**Supplementary Note: Single and paired side-chain replacements in a minibinder against a bacterial RusA family endodeoxyribonuclease**

The target is a RusA family crossover junction endodeoxyribonuclease from Bacteria; the sequence shown may be one domain of it.

Target sequence: MIELPITPVPKPRMTRADRWKQRECVIRYWEFKDNIRSEFHDNNYTFPVPAHVIFLMPIPQSWSQKKQQKMLGQPHLQRPDKDNLEKAILDALFEEDSHVWDGRVSKFWSRTGKILIKEITPCCYIFD

Starting binder, an 86-residue minibinder and the first reference: SERERTRAKLREALARMATAPEEGVKEIAFELKLTLMAPSYLEDLEEMLELAIAVARSRRERGPDTEEFIRELERLLRRVREHMAQ

Predicted structure:
Amino acid sequence: MIELPITPVPKPRMTRADRWKQRECVIRYWEFKDNIRSEFHDNNYTFPVPAHVIFLMPIPQSWSQKKQQKMLGQPHLQRPDKDNLEKAILDALFEEDSHVWDGRVSKFWSRTGKILIKEITPCCYIFD
Amino acid sequence: SERERTRAKLREALARMATAPEEGVKEIAFELKLTLMAPSYLEDLEEMLELAIAVARSRRERGPDTEEFIRELERLLRRVREHMAQ
Repeated sequence: MIELPITPVPKPRMTRADRWKQRECVIRYWEFKDNIRSEFHDNNYTFPVPAHVIFLMPIPQSWSQKKQQKMLGQPHLQRPDKDNLEKAILDALFEEDSHVWDGRVSKFWSRTGKILIKEITPCCYIFD
Repeated sequence: SERERTRAKLREALARMATAPEEGVKEIAFELKLTLMAPSYLEDLEEMLELAIAVARSRRERGPDTEEFIRELERLLRRVREHMAQ
């Protein structure tokens, strides 16, 4: 299983209304993509097809300790959307991704941001 | 090998689960859940779930987080066995 010590970043929306916010989001997004490429290159990883991509989303430190404990490991039921997170990682790895014909994406609350990637097997469907 | 690395990660986390105080159980349980997602074969996953259940049941302190973890693992083990029987 591929393990990336990288906090997930979604592909930014391009709107004219938020030009100054767009610059910061675009920089973070480009840094994220460079980090993904470096991890794959340095570890000689190959993205499996079909893949199960698991996004570990960092728990906000502003939450109470009780809420942080409750949400740890739970499904991440808010933005960013799983489609935008998946697109961000595929854009980092591929100029074109038409060969990525199938896959699974999951999001969970975690202490630290990470991305886990494995080939889809029957084991993937045991976990809900 | 990948199987050996996964089993080593499992054993290390289970050693911590065996002796951790109850307030530490949720975090170790989540680490174990992620480790349990690594196997490629249902037979490996079944064996790993059986071991994790045995360790969790052997804890001196079995508070509500430990009991919830056991229930979750038993549910997953039942699902593994159902899939293997198909």

Structures and outcomes alike were computed: each effect is read from how a structure prediction model scored the interface, and none has been tested by experiment.

1. Step 1 was the replacement L to W at position 45, in helix 3 of the binder. It was predicted to render the binder far less potent at binding the target, and the reference was kept. L45 packed against C123, I126 and F127 of the target, a largely hydrophobic patch. With W45 the model no longer placed the binder with confidence, so no new contacts can be described. Tryptophan is much larger than leucine, and the space here may be too tight for it.

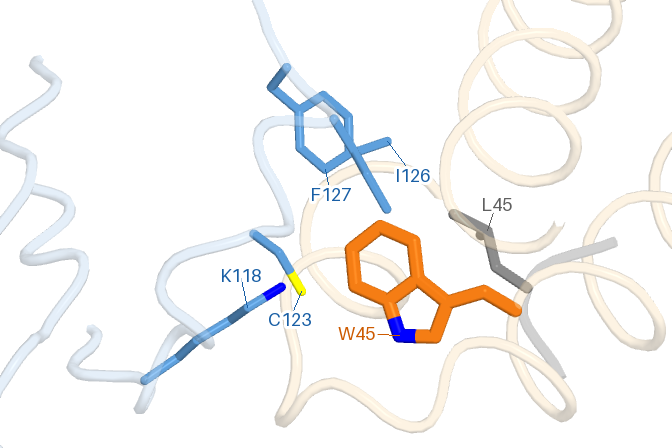
Close-up of L to W at position 45 (old side chain gray, new one orange, target residues blue), with target residues K118, C123, I126 and F127. Throughout, dashed lines are the polar contacts of just the one model drawn; only those that persist from model to model count as bonds in the text.

2. Step 2 combined P to V at position 39, in a binder loop, with E to Y at position 72, in helix 4. The binder bearing both was predicted to stick to the target better than the reference, and it became the new reference. The backbone of residue 39 hydrogen-bonded to target K118 before and after. E72 had no steady contact, whereas Y72 lightly touched F127 and D128; binder K33 also came to pack on F108. Removing a negative charge near the acidic D128 may have helped, but the pair was tried only together, so neither replacement can be credited alone.

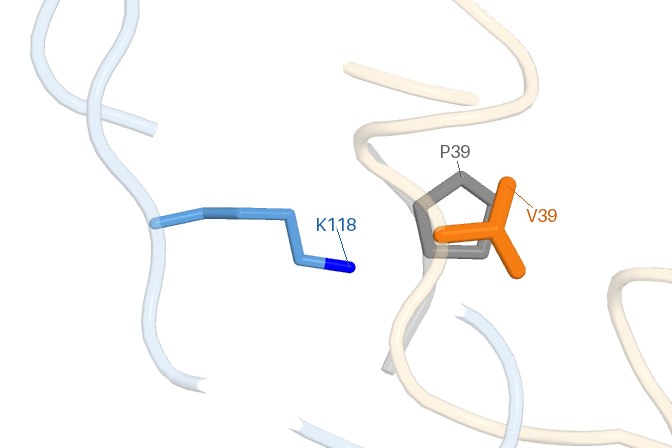
Close-up of P to V at position 39, with target residue K118.

3. Step 3 was E to D at position 27, in helix 2. The computed annotation was affinity-neutral, and the reference stayed as it was. E27 packed on target L72 in the reference. D27 kept that contact and formed a salt bridge with R111. Both side chains are acidic, which probably explains why the shorter one was tolerated beside a basic target residue.

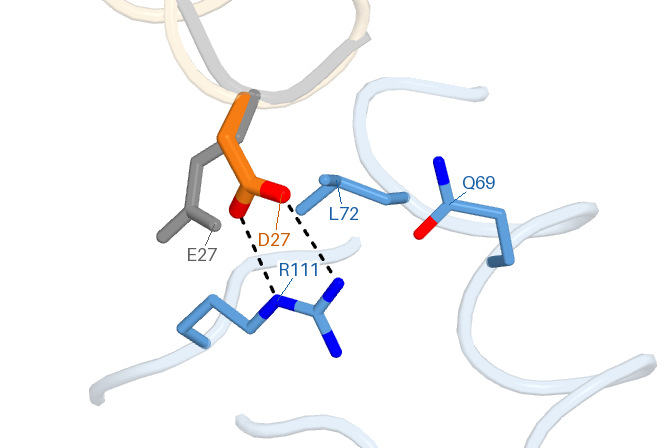
Close-up of E to D at position 27, with target residues Q69, L72 and R111.

4. Step 4 paired E to R at position 27 with S to D at position 40, the latter in the loop between helices 2 and 3. With both installed, the binder was expected to prove far inferior, and the reference was retained. E27 had packed on L72, and S40 had made only slight contact with T121 and C123. The model gave no reliable placement for the double variant, so its contacts explain nothing. Reversing the charge at position 27 was a plausible cause, but this step could not separate it from the change at position 40.

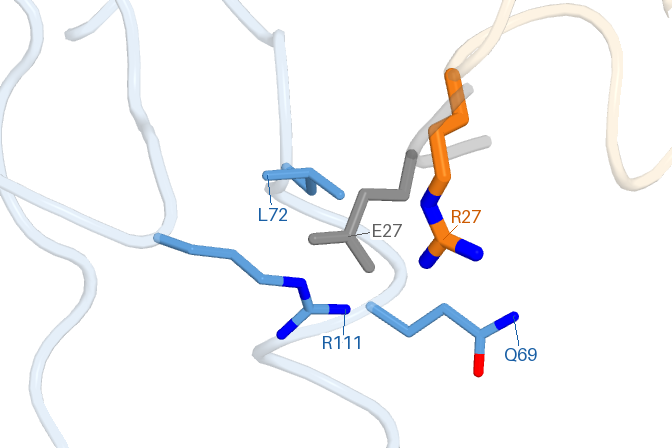
Close-up of E to R at position 27, with target residues Q69, L72 and R111.

5. Step 5 was E to R at position 27 alone. It was predicted to render the binder far less potent at binding the target, and the reference did not change. R27 still packed on L72, but it also lay against R111, placing two positive charges close together. Their repulsion is the likely reason for the loss. The charge reversal was thus enough by itself for a large predicted penalty, while the contribution of D40 in the preceding step remains unknown.

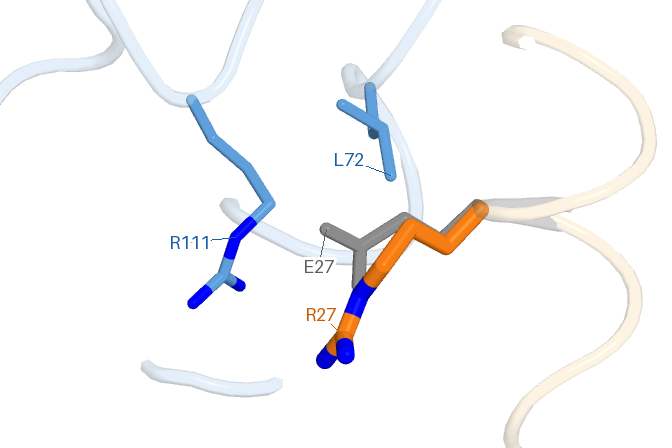
Close-up of E to R at position 27, with target residues L72 and R111.

6. Step 6 was L to M at position 42, in helix 3. The binder bearing it was predicted to stick to the target better than the reference, and M42 was carried forward. Leucine and methionine packed on the same three target residues, P122, C123 and I126, and binder H83 lost its packing on I126. The listed contacts therefore do not account for the gain. Methionine's more flexible side chain may simply have settled better on this surface.

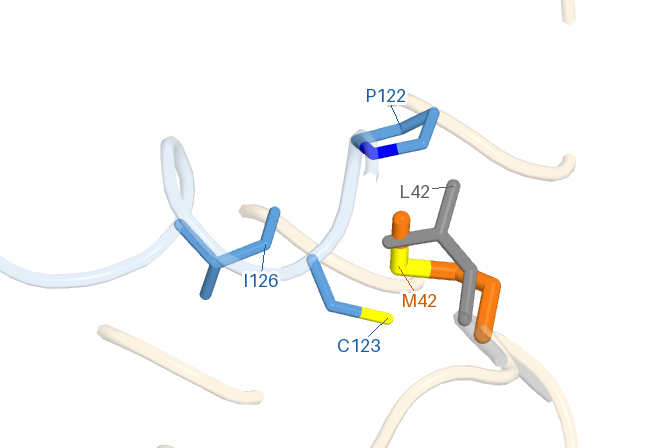
Close-up of L to M at position 42, with target residues P122, C123 and I126.

7. Step 7 was L to I at position 36, in helix 2. The computed annotation was affinity-reducing, and the reference was kept. Both side chains packed on target F127, but a hydrogen bond from the backbone of binder E23 to Q69 disappeared. Isoleucine matches leucine in size and greasiness but not in shape, so the fit against F127 may have suffered.

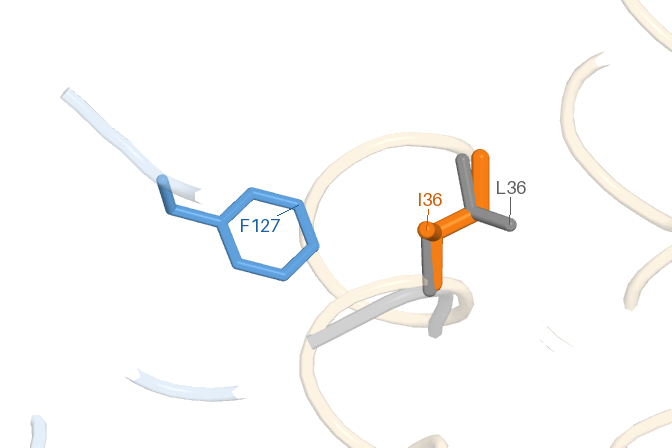
Close-up of L to I at position 36, with target residue F127.

8. Step 8 was R to V at position 79, in helix 4. With V79 installed, the binder was expected to prove far inferior, and the reference stood. R79 had packed on I126 and D128, hydrogen-bonded to the backbone of I126 and formed a salt bridge with D128. V79 kept only the packing on I126. Valine has neither charge nor hydrogen-bonding groups in its side chain, and losing both polar interactions probably accounts for the drop.

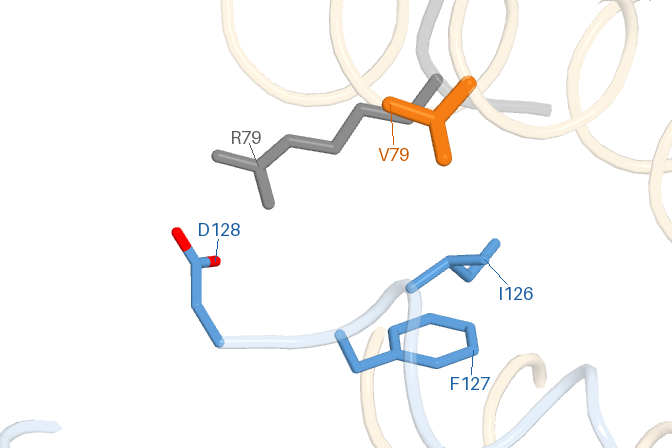
Close-up of R to V at position 79, with target residues I126, F127 and D128.

9. Step 9 was L to Y at position 76, in helix 4. It was predicted to render the binder far less potent at binding the target, and the reference was unchanged. Y76 packed on I126 and F127, just as L76 had. Around it, M37 gained packing on F108 and H83 on I126, while K33 lost F108, L36 lost F127 and the backbone of E23 lost its hydrogen bond to Q69. The bulkier tyrosine may have disturbed its neighbors while keeping its own contacts.

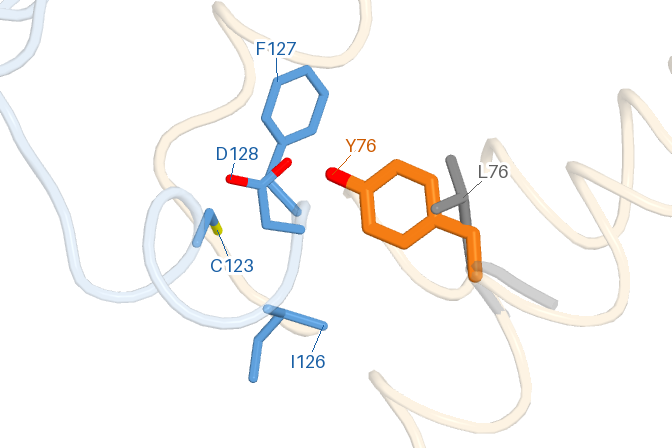
Close-up of L to Y at position 76, with target residues C123, I126, F127 and D128.

10. Step 10 paired L to N at position 76 with R to H at position 79, both in helix 4. The binder bearing them was predicted to stick to the target worse than the reference, which was kept. N76 packed on F127 and hydrogen-bonded to the backbone of D128, but lost I126. H79 only grazed I126, without the arginine's hydrogen bond or salt bridge. Y72 gained packing on F127 and D128, and H83 on I126; L45 lost I126, and the backbone bond from E23 to Q69 was gone. The weakened link to D128 probably contributed, though the two replacements cannot be separated.

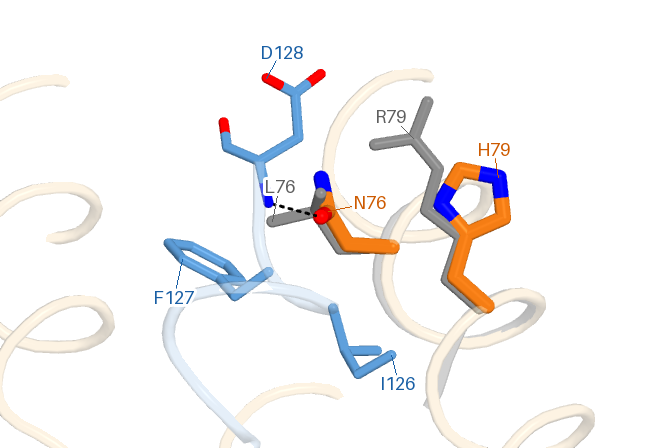
Close-up of L to N at position 76 and R to H at position 79, with target residues I126, F127 and D128.

11. Step 11 was F to Y at position 30, in helix 2. The computed annotation was affinity-reducing, and the reference remained in place. F30 packed on L56, G73, F108 and S110. Y30 kept G73 and S110, added L72 and gained a hydrogen bond to S110, but lost L56 and F108. Elsewhere, E27 packed on R111 and M37 on F108, while K9 lost its salt bridge with E3 and L34 its packing on L116. The new hydrogen bond apparently did not repay the lost hydrophobic contact.

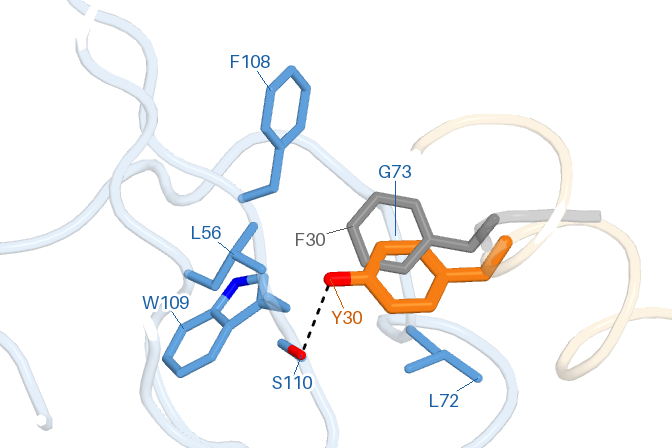
Close-up of F to Y at position 30, with target residues L56, L72, G73, F108, W109 and S110.

12. Step 12 was S to N at position 40, in the loop between helices 2 and 3. With N40 installed, the binder was expected to prove superior, and it became the new reference. S40 had made only slight contact with K118, T121 and C123. N40 hydrogen-bonded to K118 and packed on T121. The longer polar side chain probably reached this part of the target more effectively.

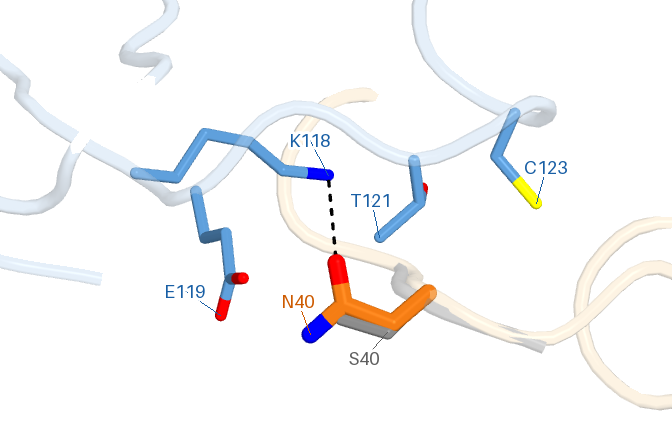
Close-up of S to N at position 40, with target residues K118, E119, T121 and C123.

13. Step 13 paired L to P at position 34 with L to G at position 36, both in helix 2. The pair was predicted to render the binder far less potent at binding the target, and the reference was kept. L34 had packed on L56 and L116, and L36 on F127. No dependable pose was returned for the variant. Proline and glycine both disfavor helices, and both leucine side chains were lost, so helix 2 may have been destabilized; the two effects cannot be told apart.

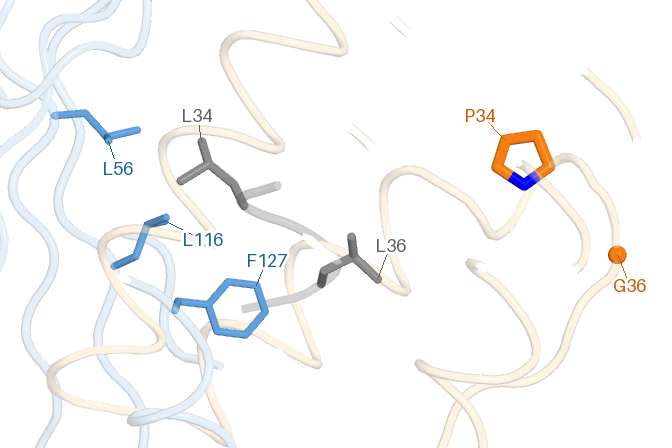
Close-up of L to P at position 34 and L to G at position 36, laid onto the earlier design's pose, with target residues L56, L116 and F127.

14. Step 14 paired K to L at position 26 with F to L at position 30, both in helix 2. The binder bearing them was predicted to stick to the target worse than the reference, which stayed in place. K26 had made only slight contact with Q69, K70, L72 and Q74; L26 packed on K70. L30 kept G73 and S110 but lost L56 and F108. The smaller, non-aromatic side chain at position 30 may have filled its site less well, although the share owed to position 26 is unresolved.

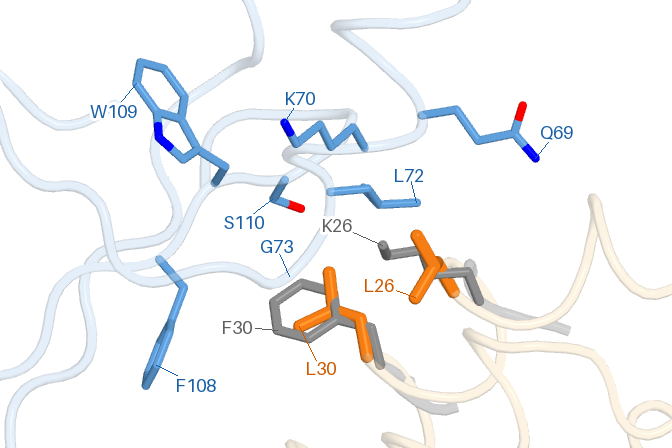
Close-up of K to L at position 26 and F to L at position 30, with target residues Q69, K70, L72, G73, F108, W109 and S110.

15. Step 15 was A to E at position 38, at the end of helix 2. The computed annotation was affinity-neutral, and A38 was retained in the reference. Both side chains packed on target M1. The added size and negative charge brought no new contact, which fits the unchanged prediction.

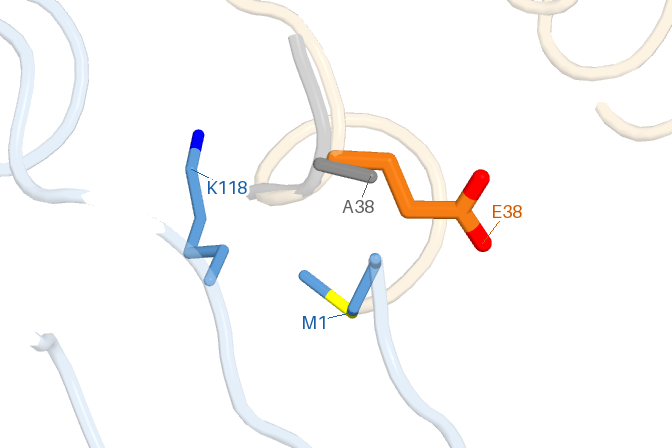
Close-up of A to E at position 38, with target residues M1 and K118.

16. Step 16 paired K to Q at position 26 with L to S at position 45, in helices 2 and 3. With both installed, the binder was expected to prove far inferior, and the reference was not replaced. K26 had touched its surroundings only lightly, whereas L45 had packed on C123, I126 and F127. The variant had no trustworthy pose. Putting a small polar serine against a hydrophobic patch is a likely cause, but K to Q was not tested separately.

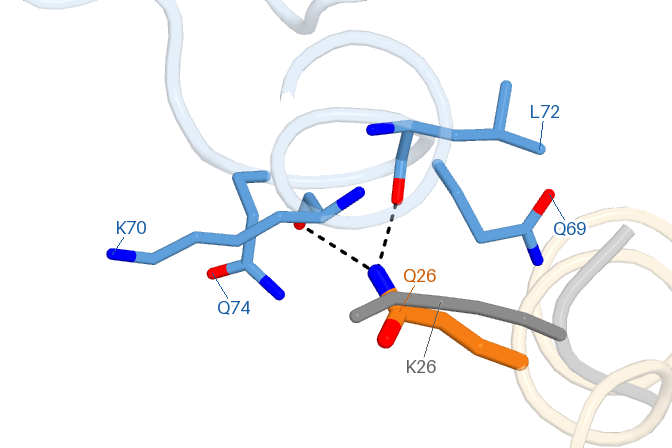
Close-up of K to Q at position 26, with target residues Q69, K70, L72 and Q74.

The overall best design was therefore the reference from step 12, carrying V39, N40, M42 and Y72. It was predicted to bind far better than the starting binder.

Final sequence: SERERTRAKLREALARMATAPEEGVKEIAFELKLTLMAVNYMEDLEEMLELAIAVARSRRERGPDTEEFIRYLERLLRRVREHMAQ

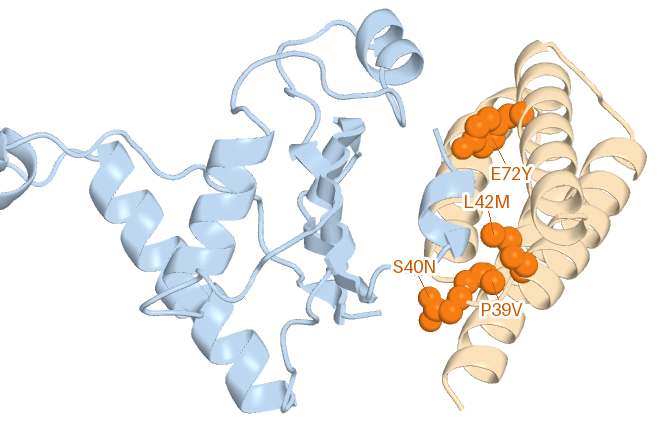
The whole final complex, target pale blue and binder pale orange, with the side chains that differ from the start as orange spheres.

Taken together, the predictions favor a hydrophobic binder face held in place by a few well-matched charges. Against the target's P122, C123, I126 and F127, they favor leucine at positions 36, 45 and 76 and methionine at 42. Isoleucine at 36, tryptophan at 45 and tyrosine at 76 each scored worse alone; glycine at 36, serine at 45 and asparagine at 76 did so only in pairs. Position 30 favors phenylalanine, which reaches L56 and F108; tyrosine was worse, and leucine was worse in a pair. Leucine at 34 packs on L56 and L116, but its only replacement, proline, was tested alongside another change.

Charge must suit the neighboring target residue. Position 27 calls for an acidic side chain near R111, where glutamate and aspartate were equivalent and arginine was strongly disfavored. Position 79 calls for arginine, which pairs with D128; valine was much worse, and histidine was worse in a pair. Asparagine suits position 40, beside K118 and T121. Position 38 tolerated either alanine or glutamate. The benefit of V39 and Y72 belongs to the two together. What the predictions advise against is like charge near R111, loss of the arginine at 79, and changes of size, shape or polarity in the hydrophobic contacts made without checking the fit.